The target is the toxin CcdB from Alphaproteobacteria: MARFDVHRDRDGSLLLDVQTDSLPYLAIRLMVPLFAIEVAPHPLIATLNPVFQFAGGEVAMMTQYAGAVPQKVLGPVLGSLAAEACAIGRALDMLITGI

The starting binder is a nanobody (VHH): EVQLQASGGGLVQAGGSLRLSCAASGRTFSNSVMAWFRQAPGKEREFVTAINWRFGSTSYTDSVKGRFTISRDNAKNTVYLEMNSLKPEDTAVYYCATNPGFGVVVVSNPDQYDYWGQGTQVTVSS

Here is the predicted structure of the unmutated complex.
């Protein structure tokens, strides 16, 4: 379990783990849903909702829907968006600070 | 563990309308994608439309845009497909599908859907 891992949840959503690896002992992780761009809500806000390639398609990071998820209810890791760390960091910064 | 029941098909003249229903039973799919596919005789199954249960966001194949509308009723676990201005080339068996256990990334890829209804026949006569 690592930051930038993508998990499936029980309701069929993809969840991006955005919590720092420096806090591994917390039972709760901060997760951001990823939606297939074809059925994501519009409009997308460029820096806040970046689009990534994942699992053969395009997903939007829905940063404003970030939420706390208990570790024990997370499903399997389907992949990682660690290569997109800078864009993910900018989206979180936009949500929290506006910069 | 999930069952999908598609209904509402029938015979209609070109230019007519039909409304299909797909009722889901079993567990709730609040973040799932529900889709309609169709298969004409001798052809491969093709994507028609999809809806995101949570947001109601939709996607349509180009040939049905402006004529077909997908909608949902979360209280009844049912999606609807309103088909207007029907053409003979819309003749097919229509299937509903969903994936409650693995996120749908490419809505037009039938391999991303785990559960399929039996289908309902739509026939459009000239």
């Amino acid at each position: 379990m690592a930051r930038f891992d993508v998990h499936r949840d029980r309701d069929g959503s993809l969840l991006l783990d955005v919590q720092t690896d420096s806090l591994p002992y917390l039972a709760i992780r901060l997760m951001v849903p990823l939606f297939a761009i074809e059925v994501a809500p519009h409009p997308l806000i460029a820096t806040l909702n970046p689009v990534f390639q994942f699992a053969g398609g395009e997903v939007a990071m829905m940063t404003q829907y970030a939420g706390a998820v208990p570790q024990k209810v997370l499903g399997p890791v389907l992949g990682s968006l660690a290569a997109e760390a800078c864009a993910i960091g900018r989206a979180l910064d936009m949500l929290i600070t506006g910069i | 563990e999930v069952q999908l029941q598609a209904s509402g098909g029938g015979l209609v003249q070109a230019g007519g309308s039909l409304r299909l229903s797909c009722a889901a039973s079993g567990r709730t799919f609040s973040n799932s994608v529900m889709a309609w596919f169709r298969q004409a005789p001798g052809k491969e199954r093709e994507f028609v439309t999809a809806i995101n249960w949570r947001f109601g966001s939709t996607s349509y194949t180009d040939s049905v845009k402006g004529r077909f509308t997908i909608s949902r009723d979360n209280a009844k676990n049912t999606v609807y497909l309103e088909m207007n201005s029907l053409k003979p080339e819309d003749t097919a068996v229509y299937y509903c599908a969903t994936n409650p256990g693995f996120g749908v990334v490419v809505v037009s890829n039938p391999d991303q859907y785990d559960y399929w209804g039996q289908g309902t026949q739509v026939t459009v006569s000239s």

The site spans several strands and loops of CcdB. The nanobody's CDR1 meets the turn around target Asp11 and Ser13, while CDR2 lies against target Phe35, Val39, Pro41 and Tyr65. CDR3 stretches from target Arg8 and Gly12 across to Glu38, Gly57 and Val59.

Residues are numbered sequentially along each chain, without an antibody numbering scheme. All structures and outcomes here are computed predictions, and none comes from a measurement.

## Mutant 1: F102W

With F102W, predicted binding is essentially unchanged. Phe102 in CDR3 rests against target Leu78, and the larger indole also reaches target Arg8 and Ala55. The added surface brings no clear benefit in this pose, so the edit is not kept.

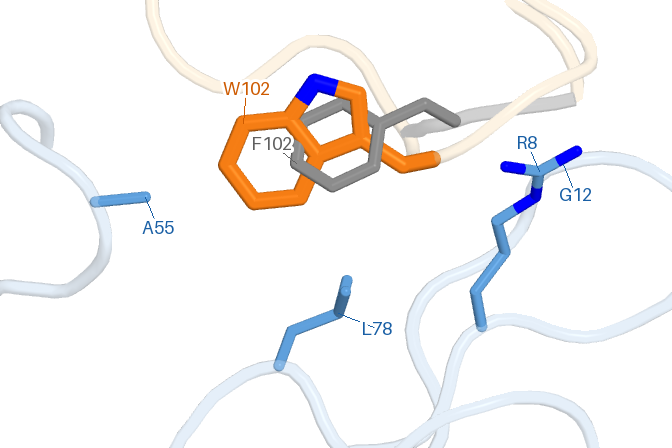
F102W is shown with the old side chain in gray, the new one in orange, and target Arg8, Gly12, Ala55 and Leu78 in blue. The close-ups each come from a single predicted structure, whose polar contacts are dashed; the description keeps to bonds found in a majority of the models.

## Mutant 2: R54K+S57G+F102Y+V104P

R54K+S57G+F102Y+V104P reduces predicted binding. In the starting design, binder Ser57 hydrogen-bonds to the backbone of target Val39, Phe102 meets target Leu78, Val104 grazes target Ala36, and Arg54 has no lasting partner. The mutant cannot be placed reliably. Glycine and proline could both alter loop shape, but no single edit can be blamed.

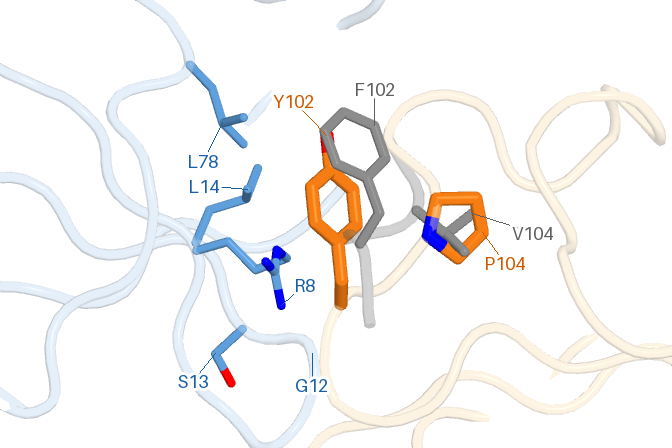
F102Y and V104P are laid onto the earlier pose, beside target Arg8, Gly12, Leu14 and Leu78.

## Mutant 3: N31Y+S32H+S59H+V105R

Predicted binding is reduced by N31Y+S32H+S59H+V105R. Originally, binder Asn31 hydrogen-bonds to target Ser13, Ser32 brushes target Asp11, Ser59 leans on target Glu38, and Val105 sits against target Gly57 and Val59. Every replacement is larger, and arginine brings charge to a nonpolar contact. Crowding is plausible, though the new pose is too uncertain to show it.

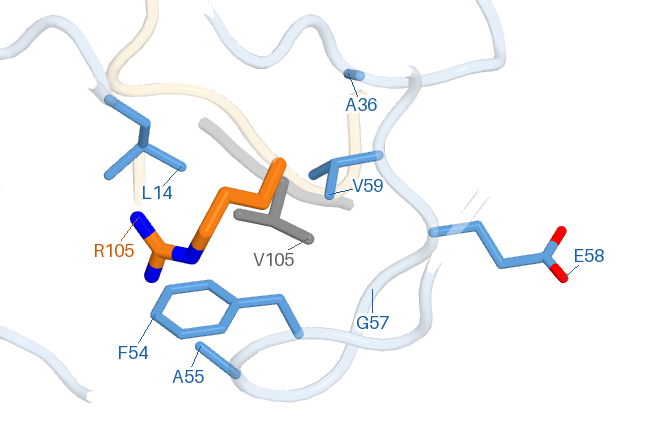
V105R is shown with nearby target residues, including Phe54, Gly57 and Val59.

## Mutant 4: S57G

S57G alone leaves predicted binding about the same. This CDR2 position loses its hydrogen bond and packing with target Val39, and glycine only skims target Val39 and Ala40. The serine's contacts therefore seem dispensable here, but removing them gains nothing.

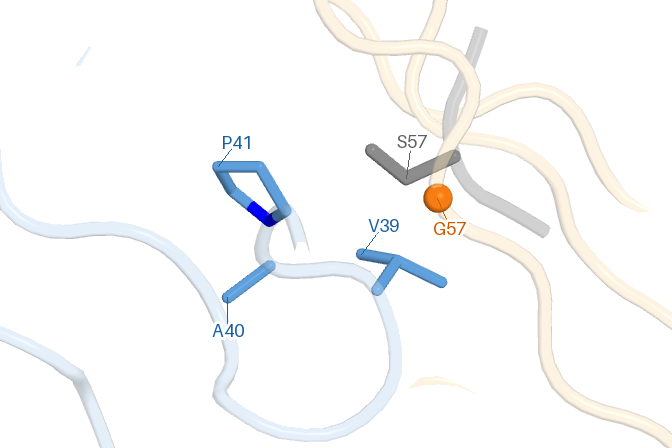
S57G is shown beside target Val39, Ala40 and Pro41.

## Mutant 5: V106G

V106G sharply reduces predicted binding. Binder Val106 makes only glancing contact with target Glu38, Gly56 and Gly57, too little to explain the loss. The mutant has no dependable pose, perhaps because glycine loosens a stretch of CDR3 that the branched valine holds in shape.

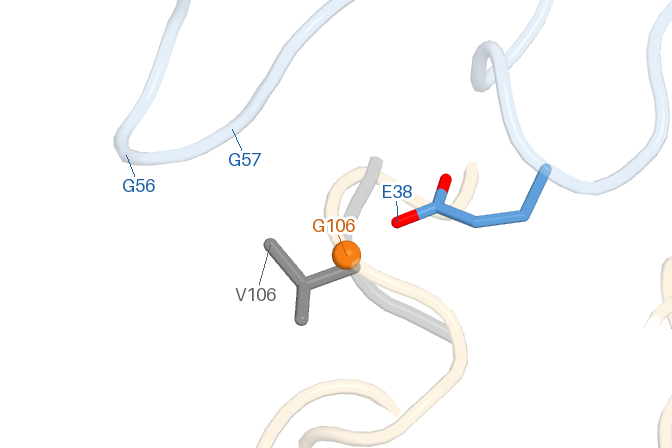
V106G is shown near target Glu38, Gly56 and Gly57.

## Mutant 6: N52P

With N52P, predicted binding is reduced. Asn52 in CDR2 lies against target Phe35 and Val39, whereas the proline mutant finds no convincing placement. Proline restricts the backbone and removes its amide hydrogen, which may distort the loop facing this patch.

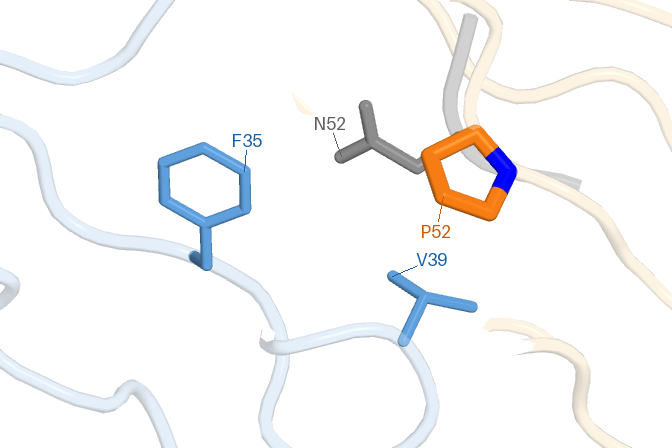
N52P is shown with target Phe35 and Val39.

## Mutant 7: N52R+S57Y+N99S+G103F

N52R+S57Y+N99S+G103F greatly reduces predicted binding. Before the edits, binder Asn52 and Ser57 both contact target Val39, Asn99 grazes target Gly12, and Gly103 shares a backbone hydrogen bond with that glycine. Three large side chains may be more than these close approaches can accommodate, but the resulting pose is unreliable and the effects cannot be separated.

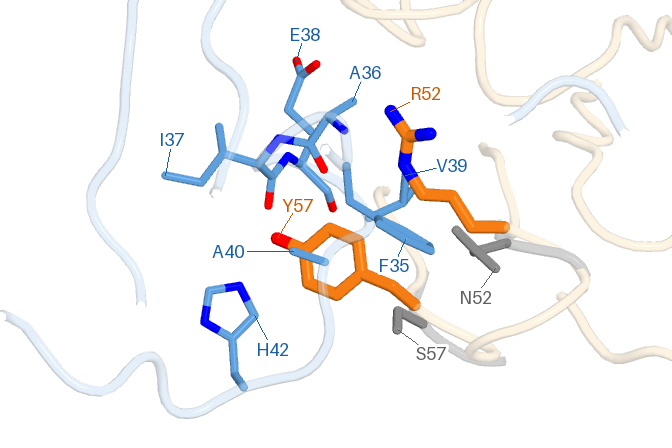
S57Y and N52R are laid onto the earlier pose, near target Phe35, Glu38, Val39 and Ala40.

## Mutant 8: V107H

V107H leaves predicted binding much reduced. Val107 in CDR3 nestles against target Glu38 and Val39, and its backbone hydrogen-bonds to that glutamate. With histidine, no clear pose emerges. A wider, polar ring probably fits poorly where a compact aliphatic group sat.

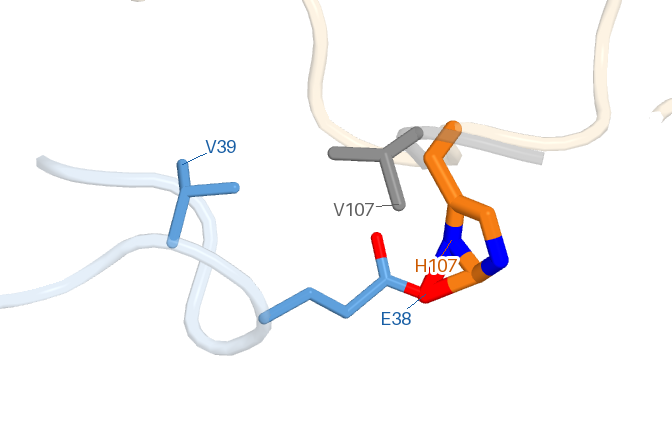
V107H is shown beside target Glu38 and Val39.

## Mutant 9: N31S

Predicted binding is effectively unchanged by N31S. Serine at this CDR1 position keeps the hydrogen bond to target Ser13 but loses the asparagine's packing against it. A small polar group appears sufficient, and the starting design remains the best design so far.

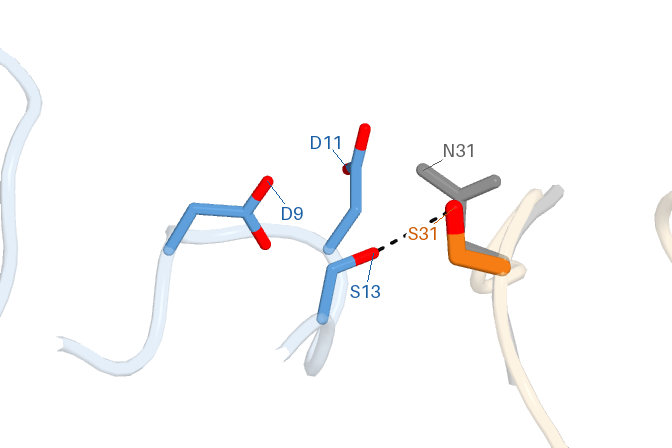
N31S is shown with target Asp9, Asp11 and Ser13.

## Mutant 10: S32Y+S59L+P100Y+G101Q

With S32Y+S59L+P100Y+G101Q, predicted binding is strongly reduced. Binder Ser32 and Pro100 originally skim the turn around target Asp11, the Gly101 backbone hydrogen-bonds to target Arg8, and Ser59 meets target Glu38. Added bulk may keep the loops off that turn, although the mutant's placement is too doubtful to tell.

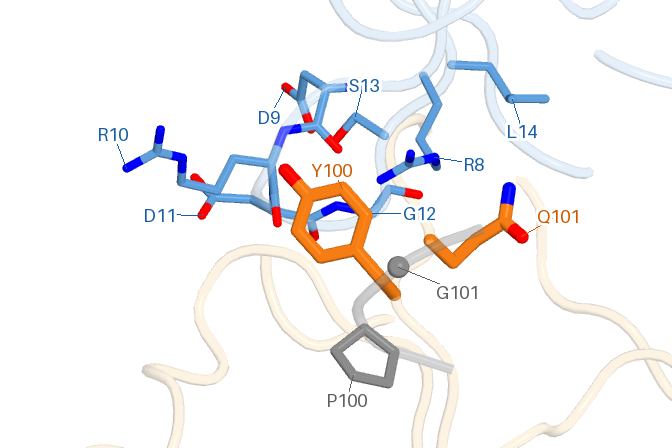
P100Y and G101Q are laid onto the earlier pose, alongside target Arg8 through Leu14.

## Mutant 11: V107R

V107R greatly reduces predicted binding. Arginine could in principle pair with target Glu38, yet no trustworthy pose replaces the valine's fit against target Glu38 and Val39. Together with V107H, this suggests that compact nonpolar packing matters more here than a complementary charge.

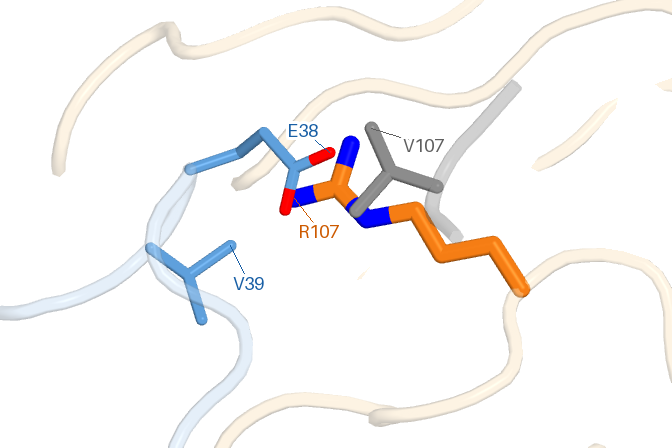
V107R is shown beside target Glu38 and Val39.

## Mutant 12: G103A

G103A greatly improves predicted binding. Binder Gly103 had a backbone hydrogen bond with target Gly12, while the alanine makes no persistent target contact. The gains appear around it. Binder Phe102 now supplies a backbone hydrogen bond to target Gly12 and trades target Leu78 for Arg8, Gly12, Ser13 and Leu14. In CDR1, Phe29 gains packing against target Arg10 and Gly12, and Asn31 forms a backbone hydrogen bond with target Asp11.

Alanine allows fewer backbone conformations than glycine, so the methyl group may favor a CDR3 shape that seats both loops on the target's turn. This mutant becomes the best design so far.

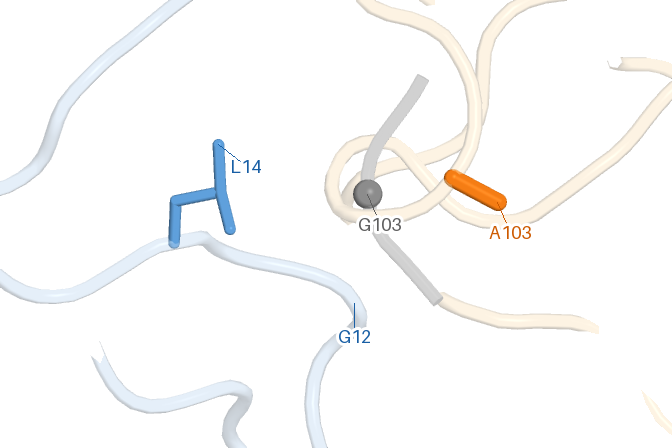
G103A is shown with target Gly12 and Leu14.

## Mutant 13: N52Q+S57G+F102R+V106S

Added to the G103A design, N52Q+S57G+F102R+V106S sharply reduces predicted binding. Binder Arg102 only brushes target Arg8 and Gly12, losing the ring's packing and the backbone hydrogen bond, and binder Phe29 comes off the turn. Binder Gly57 loses a hydrogen bond to target Ala40, Gln52 contacts target Phe35 as well as Val39, and Ser106 remains peripheral.

New contacts from binder Asn31, Ser32 and Ala103 do not compensate. Losing the aromatic ring is a plausible cause, though it is not isolated here.

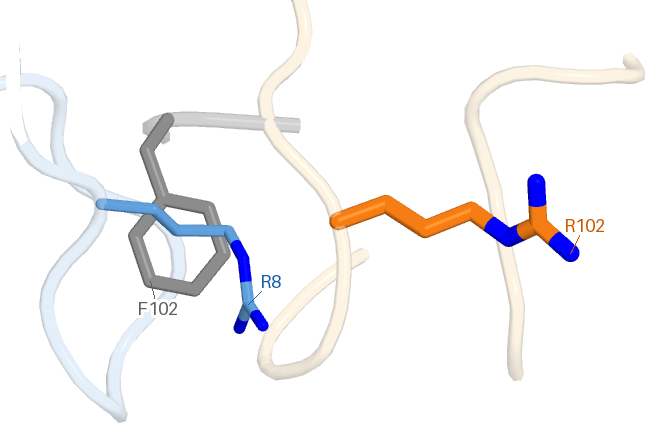
F102R is shown near target Arg8, with the old binder laid onto the new pose.

## Mutant 14: S30Y

S30Y leaves predicted binding about level with the G103A design. Binder Ser30 lightly touches target Asp11, whereas Tyr30 forms a backbone hydrogen bond with it, and binder Asn31 gains contact with target Phe35. The ring itself finds no clear packing partner, which may be why it adds little. The edit is not carried forward.

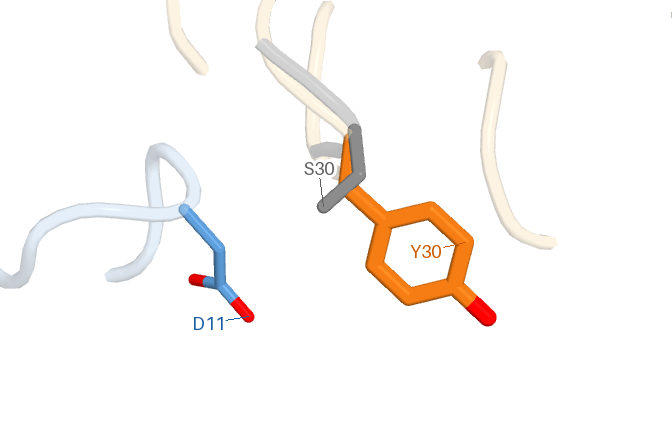
S30Y is shown beside target Asp11.

## Mutant 15: F29Y+F55Y+F102W+V106T

Predicted binding is improved by F29Y+F55Y+F102W+V106T. The binder's aromatics keep their partners: Tyr29 on target Arg10 through Gly12, Tyr55 on target Phe35, Pro41 and Tyr65, and Trp102 on target Arg8 and Gly12 through Leu14. Binder Thr106 retains valine's branched shape, adds a hydroxyl, and now hydrogen-bonds to the backbone of target Gly56.

Elsewhere, binder Ser57 regains its hydrogen bond to target Val39, while Val107 loses its backbone bond to target Glu38. These conservative edits seem to refine an existing fit, though none can take the credit alone. All four join G103A in the best design so far.

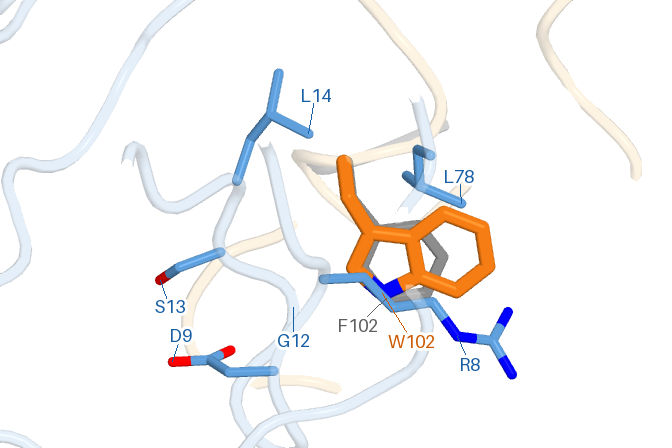
F102W is shown among target Arg8, Gly12, Ser13, Leu14 and Leu78.

## Mutant 16: Q112Y

Q112Y strongly reduces predicted binding relative to that design. Gln112 in CDR3 only grazes target Ala55, and tyrosine gains a hydrogen bond to that residue's backbone. The contacts do not explain the loss, and the edit is dropped.

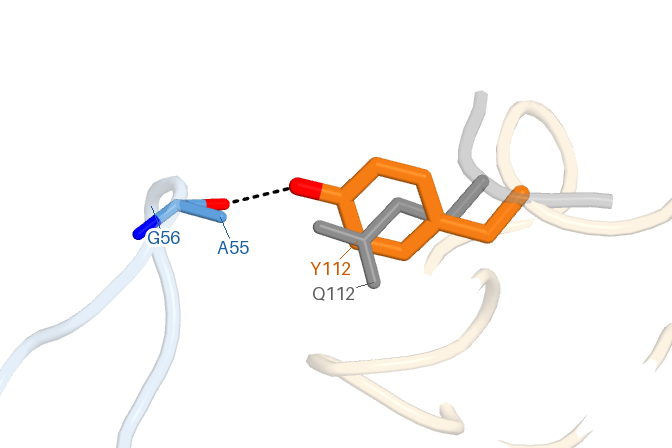
Q112Y is shown near target Ala55 and Gly56.

## What CcdB wants from a binder

The best design overall is mutant 15, carrying F29Y+F55Y+F102W+G103A+V106T, with a confidently modelled interface and predicted binding greatly improved over the start.

Its sequence is: EVQLQASGGGLVQAGGSLRLSCAASGRTYSNSVMAWFRQAPGKEREFVTAINWRYGSTSYTDSVKGRFTISRDNAKNTVYLEMNSLKPEDTAVYYCATNPGWAVVTVSNPDQYDYWGQGTQVTVSS

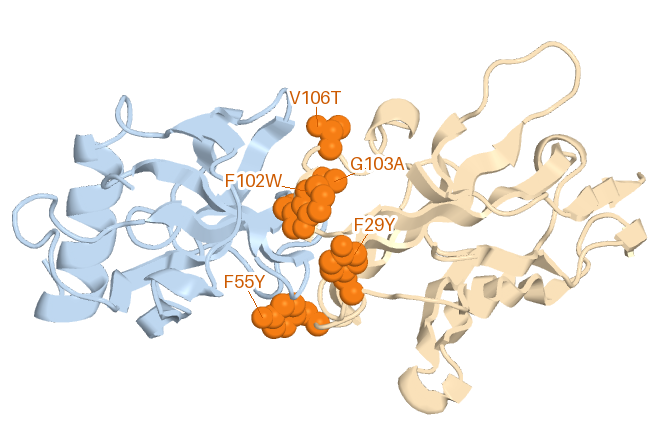
The whole final complex shows the target in pale blue, the binder in pale orange, and side chains that differ from the start as orange spheres.

The predictions favor a binder that holds the target's Arg8 to Leu14 turn with aromatic rings at binder positions 29 and 102, supported by backbone hydrogen bonds from positions 31, 101 and 102. A small polar residue suits position 31. Alanine at 103 gives the clearest single gain, apparently through loop shape.

Elsewhere, they favor an aromatic at binder position 55 against target Phe35, Pro41 and Tyr65, with binder Asn52 retained beside target Val39. Compact valines at binder positions 105 and 107 carry the rest of the CDR3 packing, with a branched residue such as threonine between them.

They disfavor proline at binder position 52, glycine at 106, histidine or arginine at 107, and tyrosine at 112. Combinations that add several bulky side chains at close contacts also fare poorly, and an extra contact alone is no assurance of better predicted binding.